Working through substitutions in a nanobody against a Vagococcus PTS sugar transporter subunit IIB

The target, subunit IIB or a domain of it: MYRIMLACAGGMSTSLLATSMRKAGDEMGIEMTVAAMPVGNVAAVREDIDILLIGPQVRYQIEQVKKIYQELPVTVQVIDSLDYGRMLGEKVLKQALETYKLERGRD

The starting nanobody: QVQLQESGGGLVEAGGSLRLSCLGSGLISSILRVGWFRQAPGKEREFVASIDWDTGFANYADSVKGRFTISRDNAKNTVYLQMSSLKPEDTAVYYCAGLTKDAEKVWGQGTQVTVSS

Computed backbone of the complex, before any changes:
Amino acid sequence: MYRIMLACAGGMSTSLLATSMRKAGDEMGIEMTVAAMPVGNVAAVREDIDILLIGPQVRYQIEQVKKIYQELPVTVQVIDSLDYGRMLGEKVLKQALETYKLERGRD
Amino acid sequence: QVQLQESGGGLVEAGGSLRLSCLGSGLISSILRVGWFRQAPGKEREFVASIDWDTGFANYADSVKGRFTISRDNAKNTVYLQMSSLKPEDTAVYYCAGLTKDAEKVWGQGTQVTVSS
């Protein structure tokens, strides 16, 4: 079970990417959730997620995200701007999951 | 393709410090994240630290937090692991690994770190 949060500026592009990721996860047989929120709200969910994906438009806030998340067991990654703009949900999902596994391979 | 080469391993006394380097070559623009792993004899390879190549966001295993620091120098295509307050249980072969944009892993050959008591 992977709990994934997209933190973006908001709007329709984020929702479309989340939908694309859910479809890819379903097709790959992966048990996961994908939700989205404005980047300003990420402190509220820090204990409830495994992976935090930062939208490229709010990448400039990465230092604030680090302050909140640096000591948590959460994989933080900025979404590539082309992948975000092209709504490449499968590619974004695979990158996120492999990064998470890299950081939590064998416990 | 990307190739990774570790260096900087050696013998050090407990309490000492050592800096490992991971030099990338080839298609380094494909790297999303670089991690350090270690494997002691008879044990499974375990995660030590990782760094996002683009943002510098770092993660650490609990066993090394406060003692090890991962950093990168994009101009030199190099990731560093600064190890301090070393303990005998840090003795292991240390491996550098890269995760690519295509979600593939690339491993280095390993460098031995031995911490004497």

The site combines target helix residues, including Ile62, Lys66 and the stretch from Lys94 to Glu103, with the strand around Val76. The binder's CDR2 lies over the Lys66 side, its CDR3 follows the later helix, and its Arg33, Ser50 and Asn59 converge on target Glu103. Numbering is sequential along each chain and follows no antibody scheme. All structures and binding changes here are computed, with nothing measured at the bench. Each step modifies the reference, meaning the best design so far.

The R33M+S50G+F57Y mutation severely compromises predicted affinity for the target. In the reference, binder Arg33 forms a salt bridge with target Glu103 and Ser50 hydrogen-bonds to it, which methionine and glycine side chains cannot do. Tyrosine also adds a hydroxyl where binder Phe57 rests against target Lys66, Tyr69, Gln70 and Val76. The variant has no reliable placement, so the cause stays open.

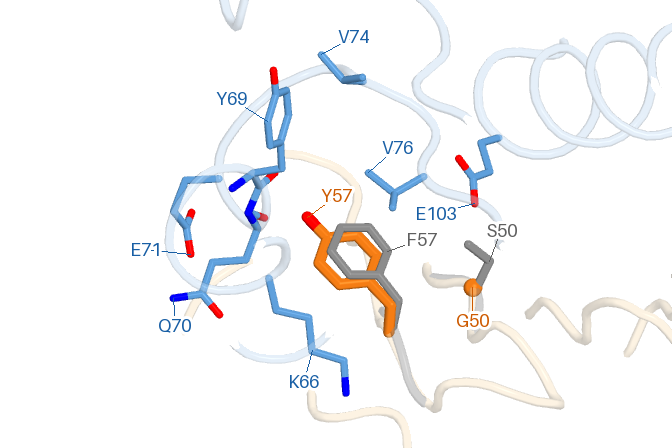
F57Y and S50G laid onto the earlier pose near target Lys66, Tyr69, Val76 and Glu103, with old side chains gray, new ones orange and target residues blue. In every panel, a dashed line is a polar contact in that particular model; the text counts only contacts that most of the models share.

One would expect the D54S+T55D+F57K variant to bind much more weakly than the reference. It gives up the acid that pairs with target Arg59 and puts charges where binder Thr55 and Phe57 meet target Ile62 and Val76. No dependable complex emerges, perhaps because covering those nonpolar residues with charged groups is costly.

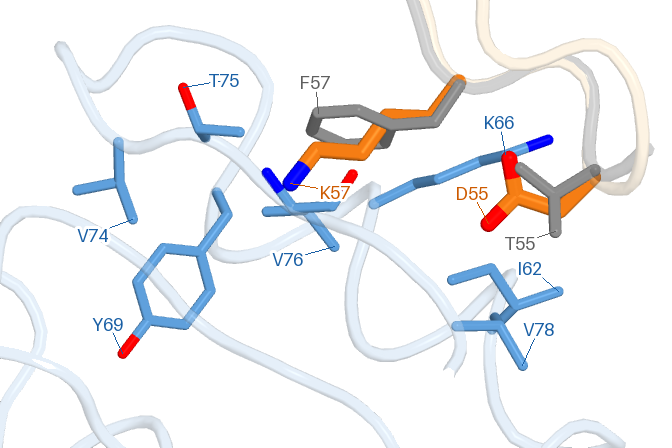
F57K and T55D laid onto the earlier pose near target Ile62, Lys66 and Val76.

With A58S+K105R, the predicted affinity of the binder rises, and this becomes the reference. In CDR3, Arg105 keeps the lysine's contact with target Leu102 while adding a hydrogen bond to the Arg106 backbone and a salt bridge with Asp107. Its guanidinium group can serve several partners at once. Binder Ser58 only grazes target Gln70, so the arginine is the likelier contributor, though the two are not tested separately.

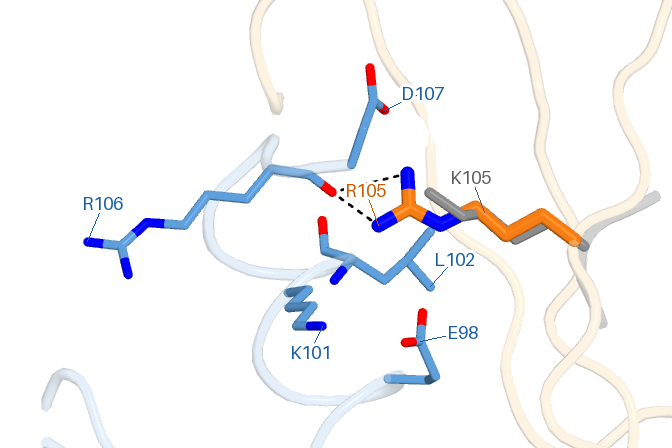
K105R beside target Leu102, Arg106 and Asp107.

The R33K+F57K+R105K mutation sharply reduces predicted affinity and leaves the binding mode uncertain. Both binder arginines keep their charge as lysines but lose hydrogen-bonding capacity, toward target Val76 and Glu103 in one case and Arg106 and Asp107 in the other. The starting design managed with Lys105, so I suspect the other two substitutions more.

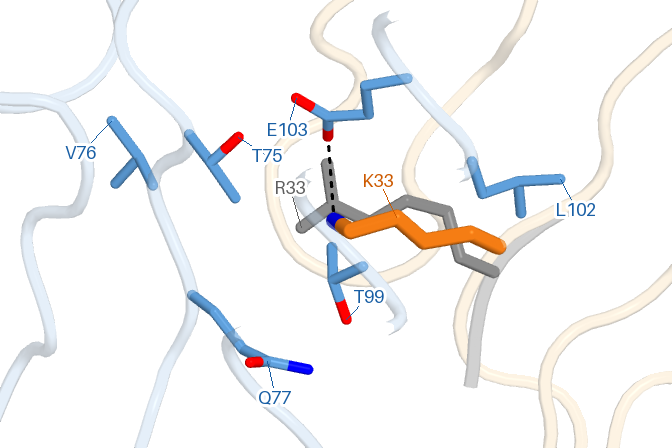
R33K near target Val76, Thr99 and Glu103.

Expect F57L+N59G+K101G to bind far more weakly than the reference. Binder Leu57 reaches target Ile62, Lys66 and Val76, but misses Tyr69 and Gln70, which the broader ring covered. Gly59 loses the asparagine's hydrogen bond to target Glu103, and binder Arg33 sits less snugly against that glutamate. Binder Gly101 retains the backbone bond to target Gln95, so the visible damage centers on CDR2.

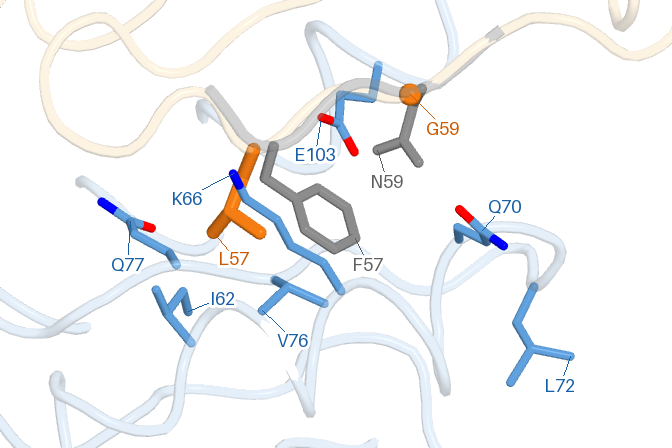
F57L and N59G near target Ile62, Lys66, Val76 and Glu103.

With D54E+R105Y, modelled affinity falls steeply. Binder Glu54 preserves the salt bridge with target Arg59. Tyr105 still lies against target Leu102, but hydrogen-bonds to Glu98 in place of the links to Arg106 and Asp107. That may be a poor trade, although the longer acid could carry its own cost.

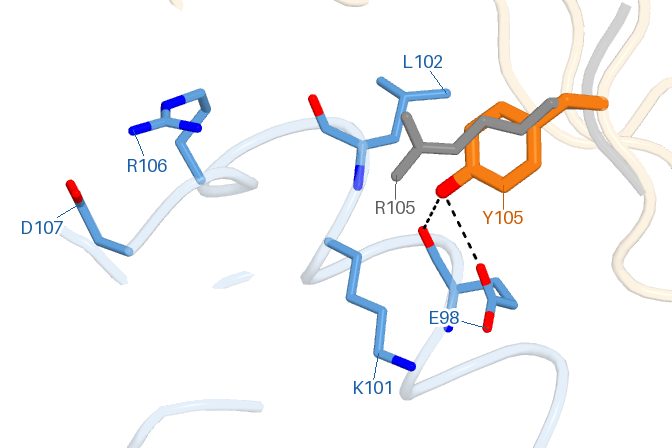
R105Y among target Glu98, Leu102, Arg106 and Asp107.

The T55D+F57Q+N59T mutation badly compromises predicted affinity. These CDR2 substitutions put an acid where the binder met target Ile62, an amide where its ring covered Val76, and a shorter side chain where it bonded to Glu103. The binder cannot be positioned with confidence; plausibly the loop is now too polar for this patch.

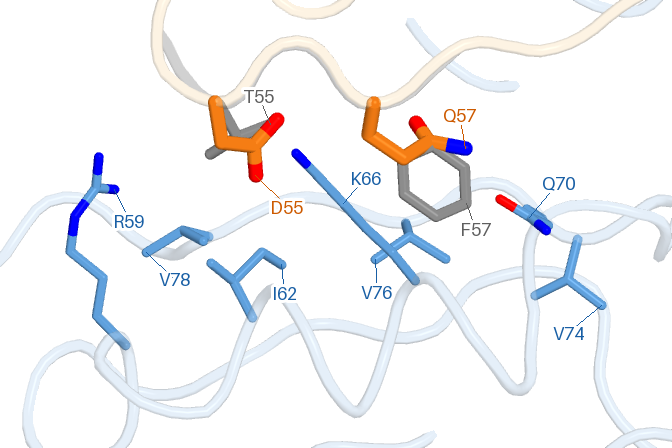
F57Q and T55D laid onto the earlier pose near target Ile62, Lys66 and Val76.

The D54L+R105G variant would be expected to bind much less tightly than the reference. Leucine cannot replace the binder's salt bridge to target Arg59, and glycine has no side chain to offer Leu102 or Asp107. Removing both ion pairs may explain why no trustworthy complex is found.

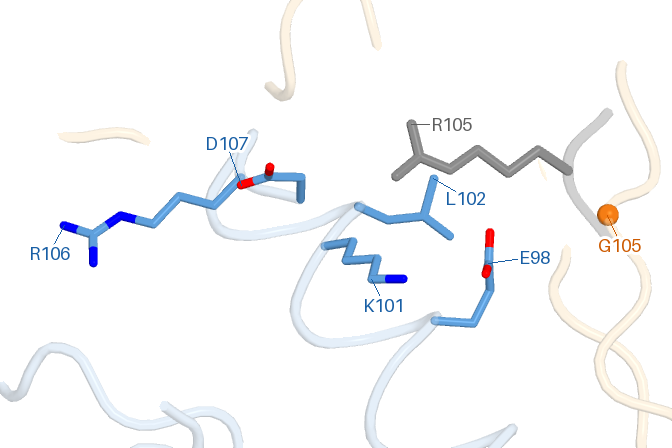
R105G near target Leu102, Arg106 and Asp107.

With R33V+D52M+T55I, predicted affinity rises, and all three are carried forward. Binder Val33 keeps contact with target Thr99 but surrenders the arginine's salt bridge to Glu103 and hydrogen bond to the Val76 backbone, so those are dispensable in this combination. Met52 settles against target Gln77, where the aspartate merely brushed Val76. Ile55 keeps the threonine's contact with target Ile62 and its backbone bond to Lys66, and adds Val78. My inference is that this area favors nonpolar cover over a crowd of charges.

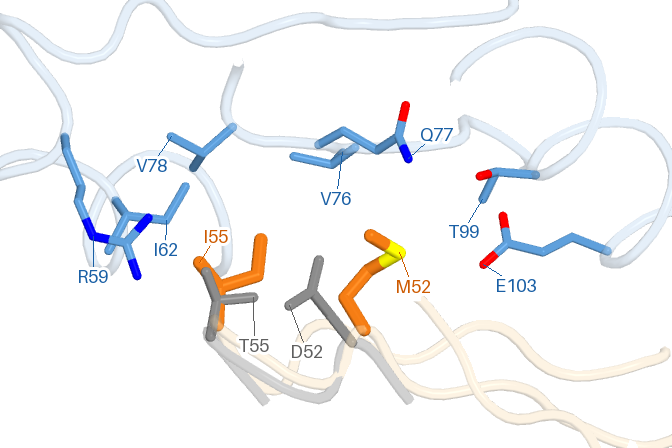
T55I and D52M beside target Ile62, Val76, Gln77 and Val78.

The I28F+S29F+A103V mutation boosts predicted affinity and gives the next reference. In CDR3, Val103 adds target Gln95 to the alanine's contacts with Lys94 and Glu98, apparently filling more space along the helix. Binder Val33 also gains target Leu102, and Met52 gains Thr99. Neither CDR1 phenylalanine makes a lasting target contact, so any contribution from them is unexplained.

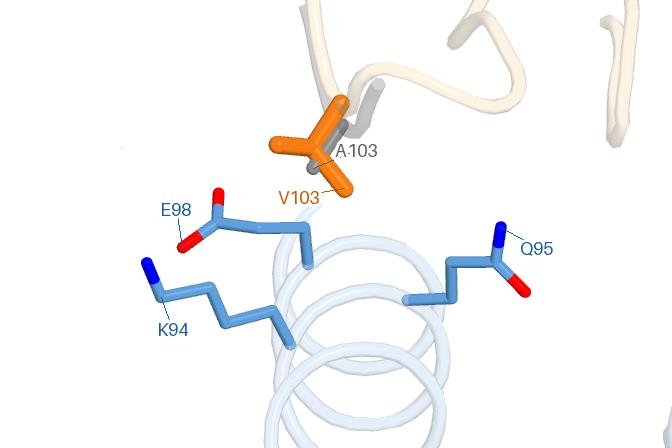
A103V against target Lys94, Gln95 and Glu98.

One would expect L32Y+S50P to bind far more weakly than this reference. Binder Tyr32 keeps the leucine's contact with target Gln95 and adds hydrogen bonds to Gln77 and the Val78 backbone. However, Pro50 cannot hydrogen-bond to target Glu103, binder Val33 leaves Thr99, and Phe57 leaves Tyr69 and Gln70. New bonds in one place can evidently accompany a poorer fit elsewhere.

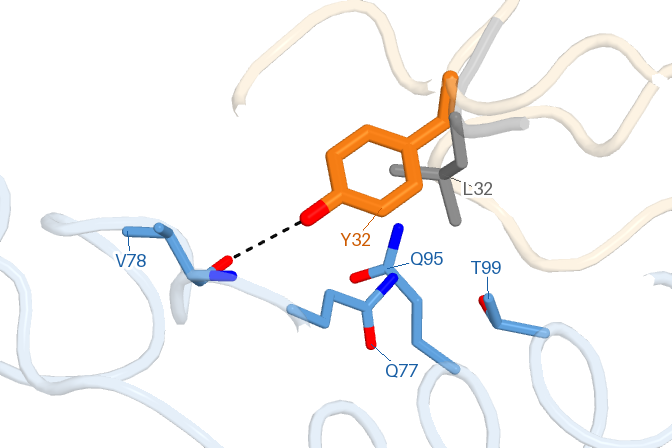
L32Y near target Gln77, Val78 and Gln95.

With K101H+R105V, computed affinity drops a long way. Binder His101 keeps the backbone bond to target Gln95 and picks up Asp80. Val105 loses all the arginine's contacts with target Leu102, Arg106 and Asp107, probably for lack of reach. Binder Val33 also slips off target Thr99.

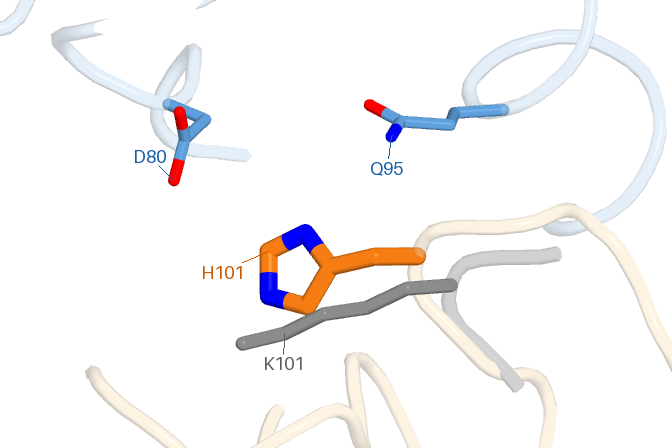
K101H near target Asp80 and Gln95.

The S50D+G56S+R105G mutation greatly weakens predicted binding, with no credible pose to inspect. Replacing binder Ser50 with an acid could repel its former partner, target Glu103, while Gly105 again removes the side chain that reached Asp107. Binder Gly56 had only a glancing contact with target Lys66, so the serine's role is unclear.

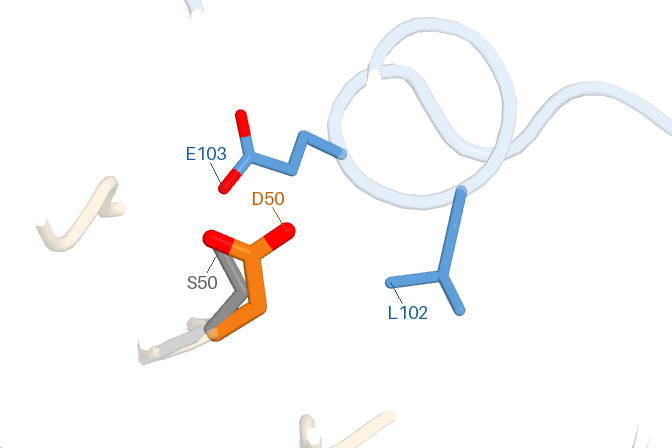
S50D laid onto the earlier pose beside target Leu102 and Glu103.

G56L+K101S+R105H is expected to bind much more weakly than the reference. Binder Leu56 still only skims target Lys66, and Ser101 retains the backbone bond to Gln95. His105 hydrogen-bonds to target Glu98 but abandons Leu102, Arg106 and Asp107. That is the clearest contact loss, though replacing a loop glycine might also strain CDR2.

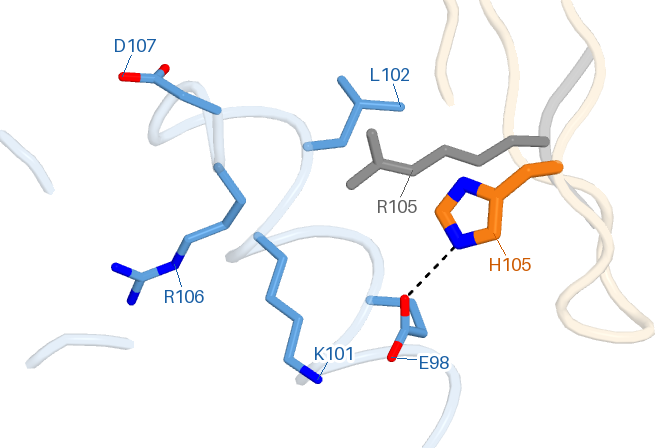
R105H among target Glu98, Leu102 and Asp107.

With G35L+F57I+R105K, predicted affinity falls, though less drastically. Binder Leu35 meets target Leu102, which glycine hardly reached. Ile57 keeps target Lys66 and Val76 but loses Tyr69 and Gln70, and Lys105 pairs with Glu98 instead of Asp107. Binder Val33 loses its contacts and the Asp54 bridge to target Arg59 opens, so the added packing seems insufficient compensation.

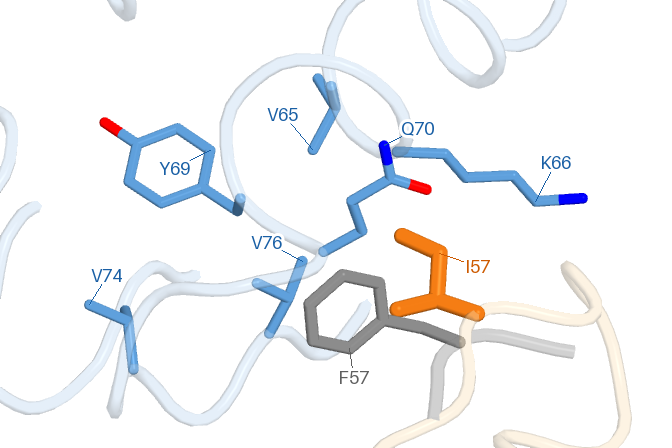
F57I near target Lys66, Tyr69, Gln70 and Val76.

The S50R+I55L+N59M mutation heavily compromises predicted affinity, even though binder Arg50 turns the serine's hydrogen bond with target Glu103 into a salt bridge. Met59 forfeits the bonds that the reference's asparagine makes to Glu103 and the target's Val74 backbone. Leu55 stays beside target Ile62 but loses the backbone bond to Lys66, and binder Phe57 moves off Tyr69 and Gln70. The seating of CDR2 appears to matter more than an extra ion pair.

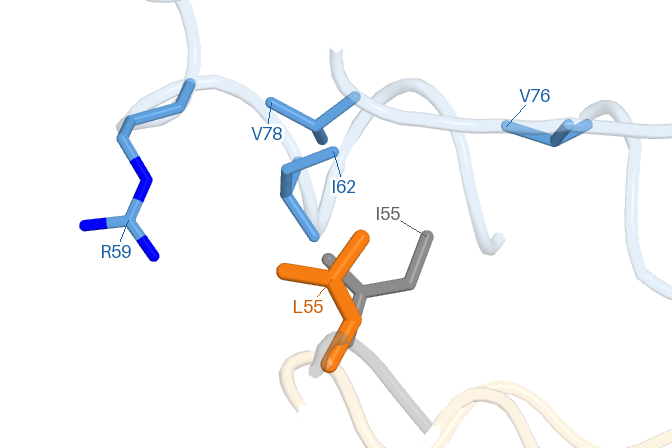
I55L near target Ile62, Val76 and Val78.

One would expect L32G+V33Y+K101H to bind far less tightly than the reference. Binder Gly32 loses target Gln95, while Tyr33 trades the valine's contact with Leu102 for a hydrogen bond to Glu103. The whole binder shifts: His101 bonds to target Lys91 instead of Gln95, and binder Asp54 leaves Arg59 to sit unfavorably near target Asp80. Redistributing bulk in CDR1 may drive the movement.

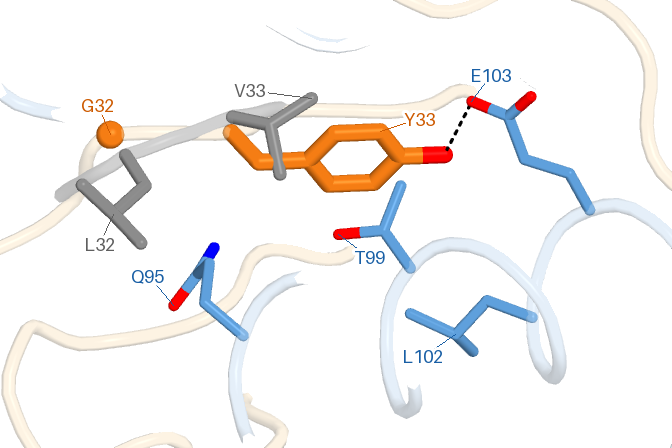
V33Y and L32G near target Gln95, Thr99 and Glu103, with the old binder laid onto the new pose.

With D54R+L99Y+V103S, predicted affinity falls sharply and the complex becomes uncertain. Binder Arg54 would bring a like charge to target Arg59. In CDR3, a larger ring replaces the leucine fitted against target Glu98 and Thr99, and serine replaces the valine along Lys94, Gln95 and Glu98. Any of these could be responsible.

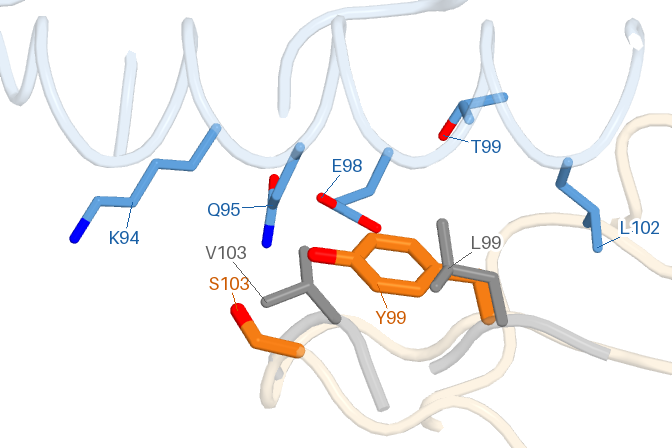
L99Y and V103S near target Lys94, Gln95, Glu98 and Thr99.

The S50Y+F57Y+R105P mutation strongly reduces predicted affinity, again without a reliable arrangement. Tyrosine may crowd the space where binder Ser50 meets target Glu103, and Tyr57 adds a hydroxyl to the ring near Val76. Proline removes the binder's link to target Asp107 and may distort CDR3.

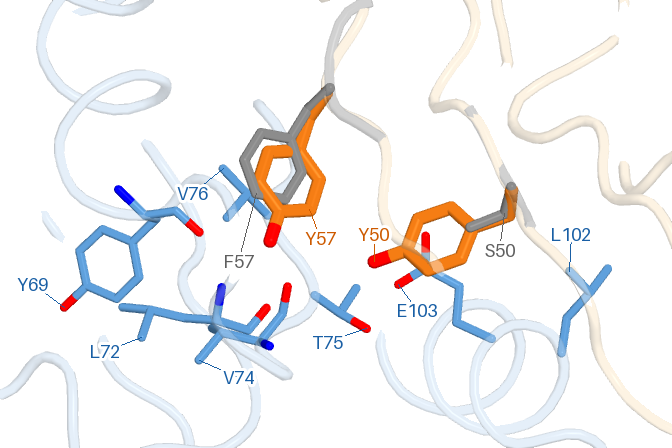
S50Y and F57Y laid onto the earlier pose near target Tyr69, Val76 and Glu103.

The best design overall is therefore I28F+S29F+R33V+D52M+T55I+A58S+A103V+K105R, which has a confidently modelled interface and is predicted to bind much more tightly than the start.

Its sequence: QVQLQESGGGLVEAGGSLRLSCLGSGLFFSILVVGWFRQAPGKEREFVASIMWDIGFSNYADSVKGRFTISRDNAKNTVYLQMSSLKPEDTAVYYCAGLTKDVERVWGQGTQVTVSS

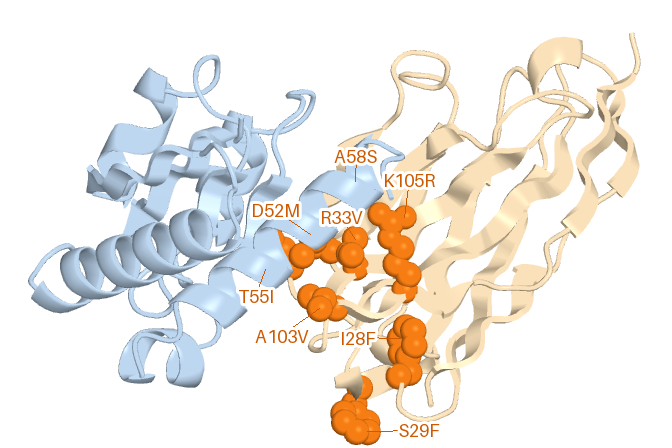
The final complex, with the target pale blue, the binder pale orange and side chains that differ from the start as orange spheres.

So what does this target want? Every step changes several positions, so single-residue preferences are inferences. The predictions favor a largely nonpolar center: binder Val33 against target Thr99 and Leu102, Met52 against Gln77 and Thr99, Ile55 against Ile62 and Val76, and Phe57 spanning Lys66, Tyr69, Gln70 and Val76. Binder Leu32, Leu99 and Val103 provide aliphatic cover along the target helix from Lys94 to Thr99, while framework Phe37 and Phe47 meet target Leu102 and Glu103.

Around that center, they favor binder Ser50 and Asn59 as compact hydrogen-bond donors to target Glu103, Asp54 opposite target Arg59, and Arg105 reaching over target Leu102 to Asp107. Binder Lys101 holds target Gln95 through its backbone, though no variant replacing it comes out ahead.

The predictions argue against acids at binder positions 50 and 55, bulky residues at 50, and a positive charge at 54. Every variant that replaces binder Phe57, Ser50, Asp54, Asn59 or Arg105 fares worse, so keep those, and be wary of any new hydrogen bond or salt bridge that comes with CDR2 moving out of place.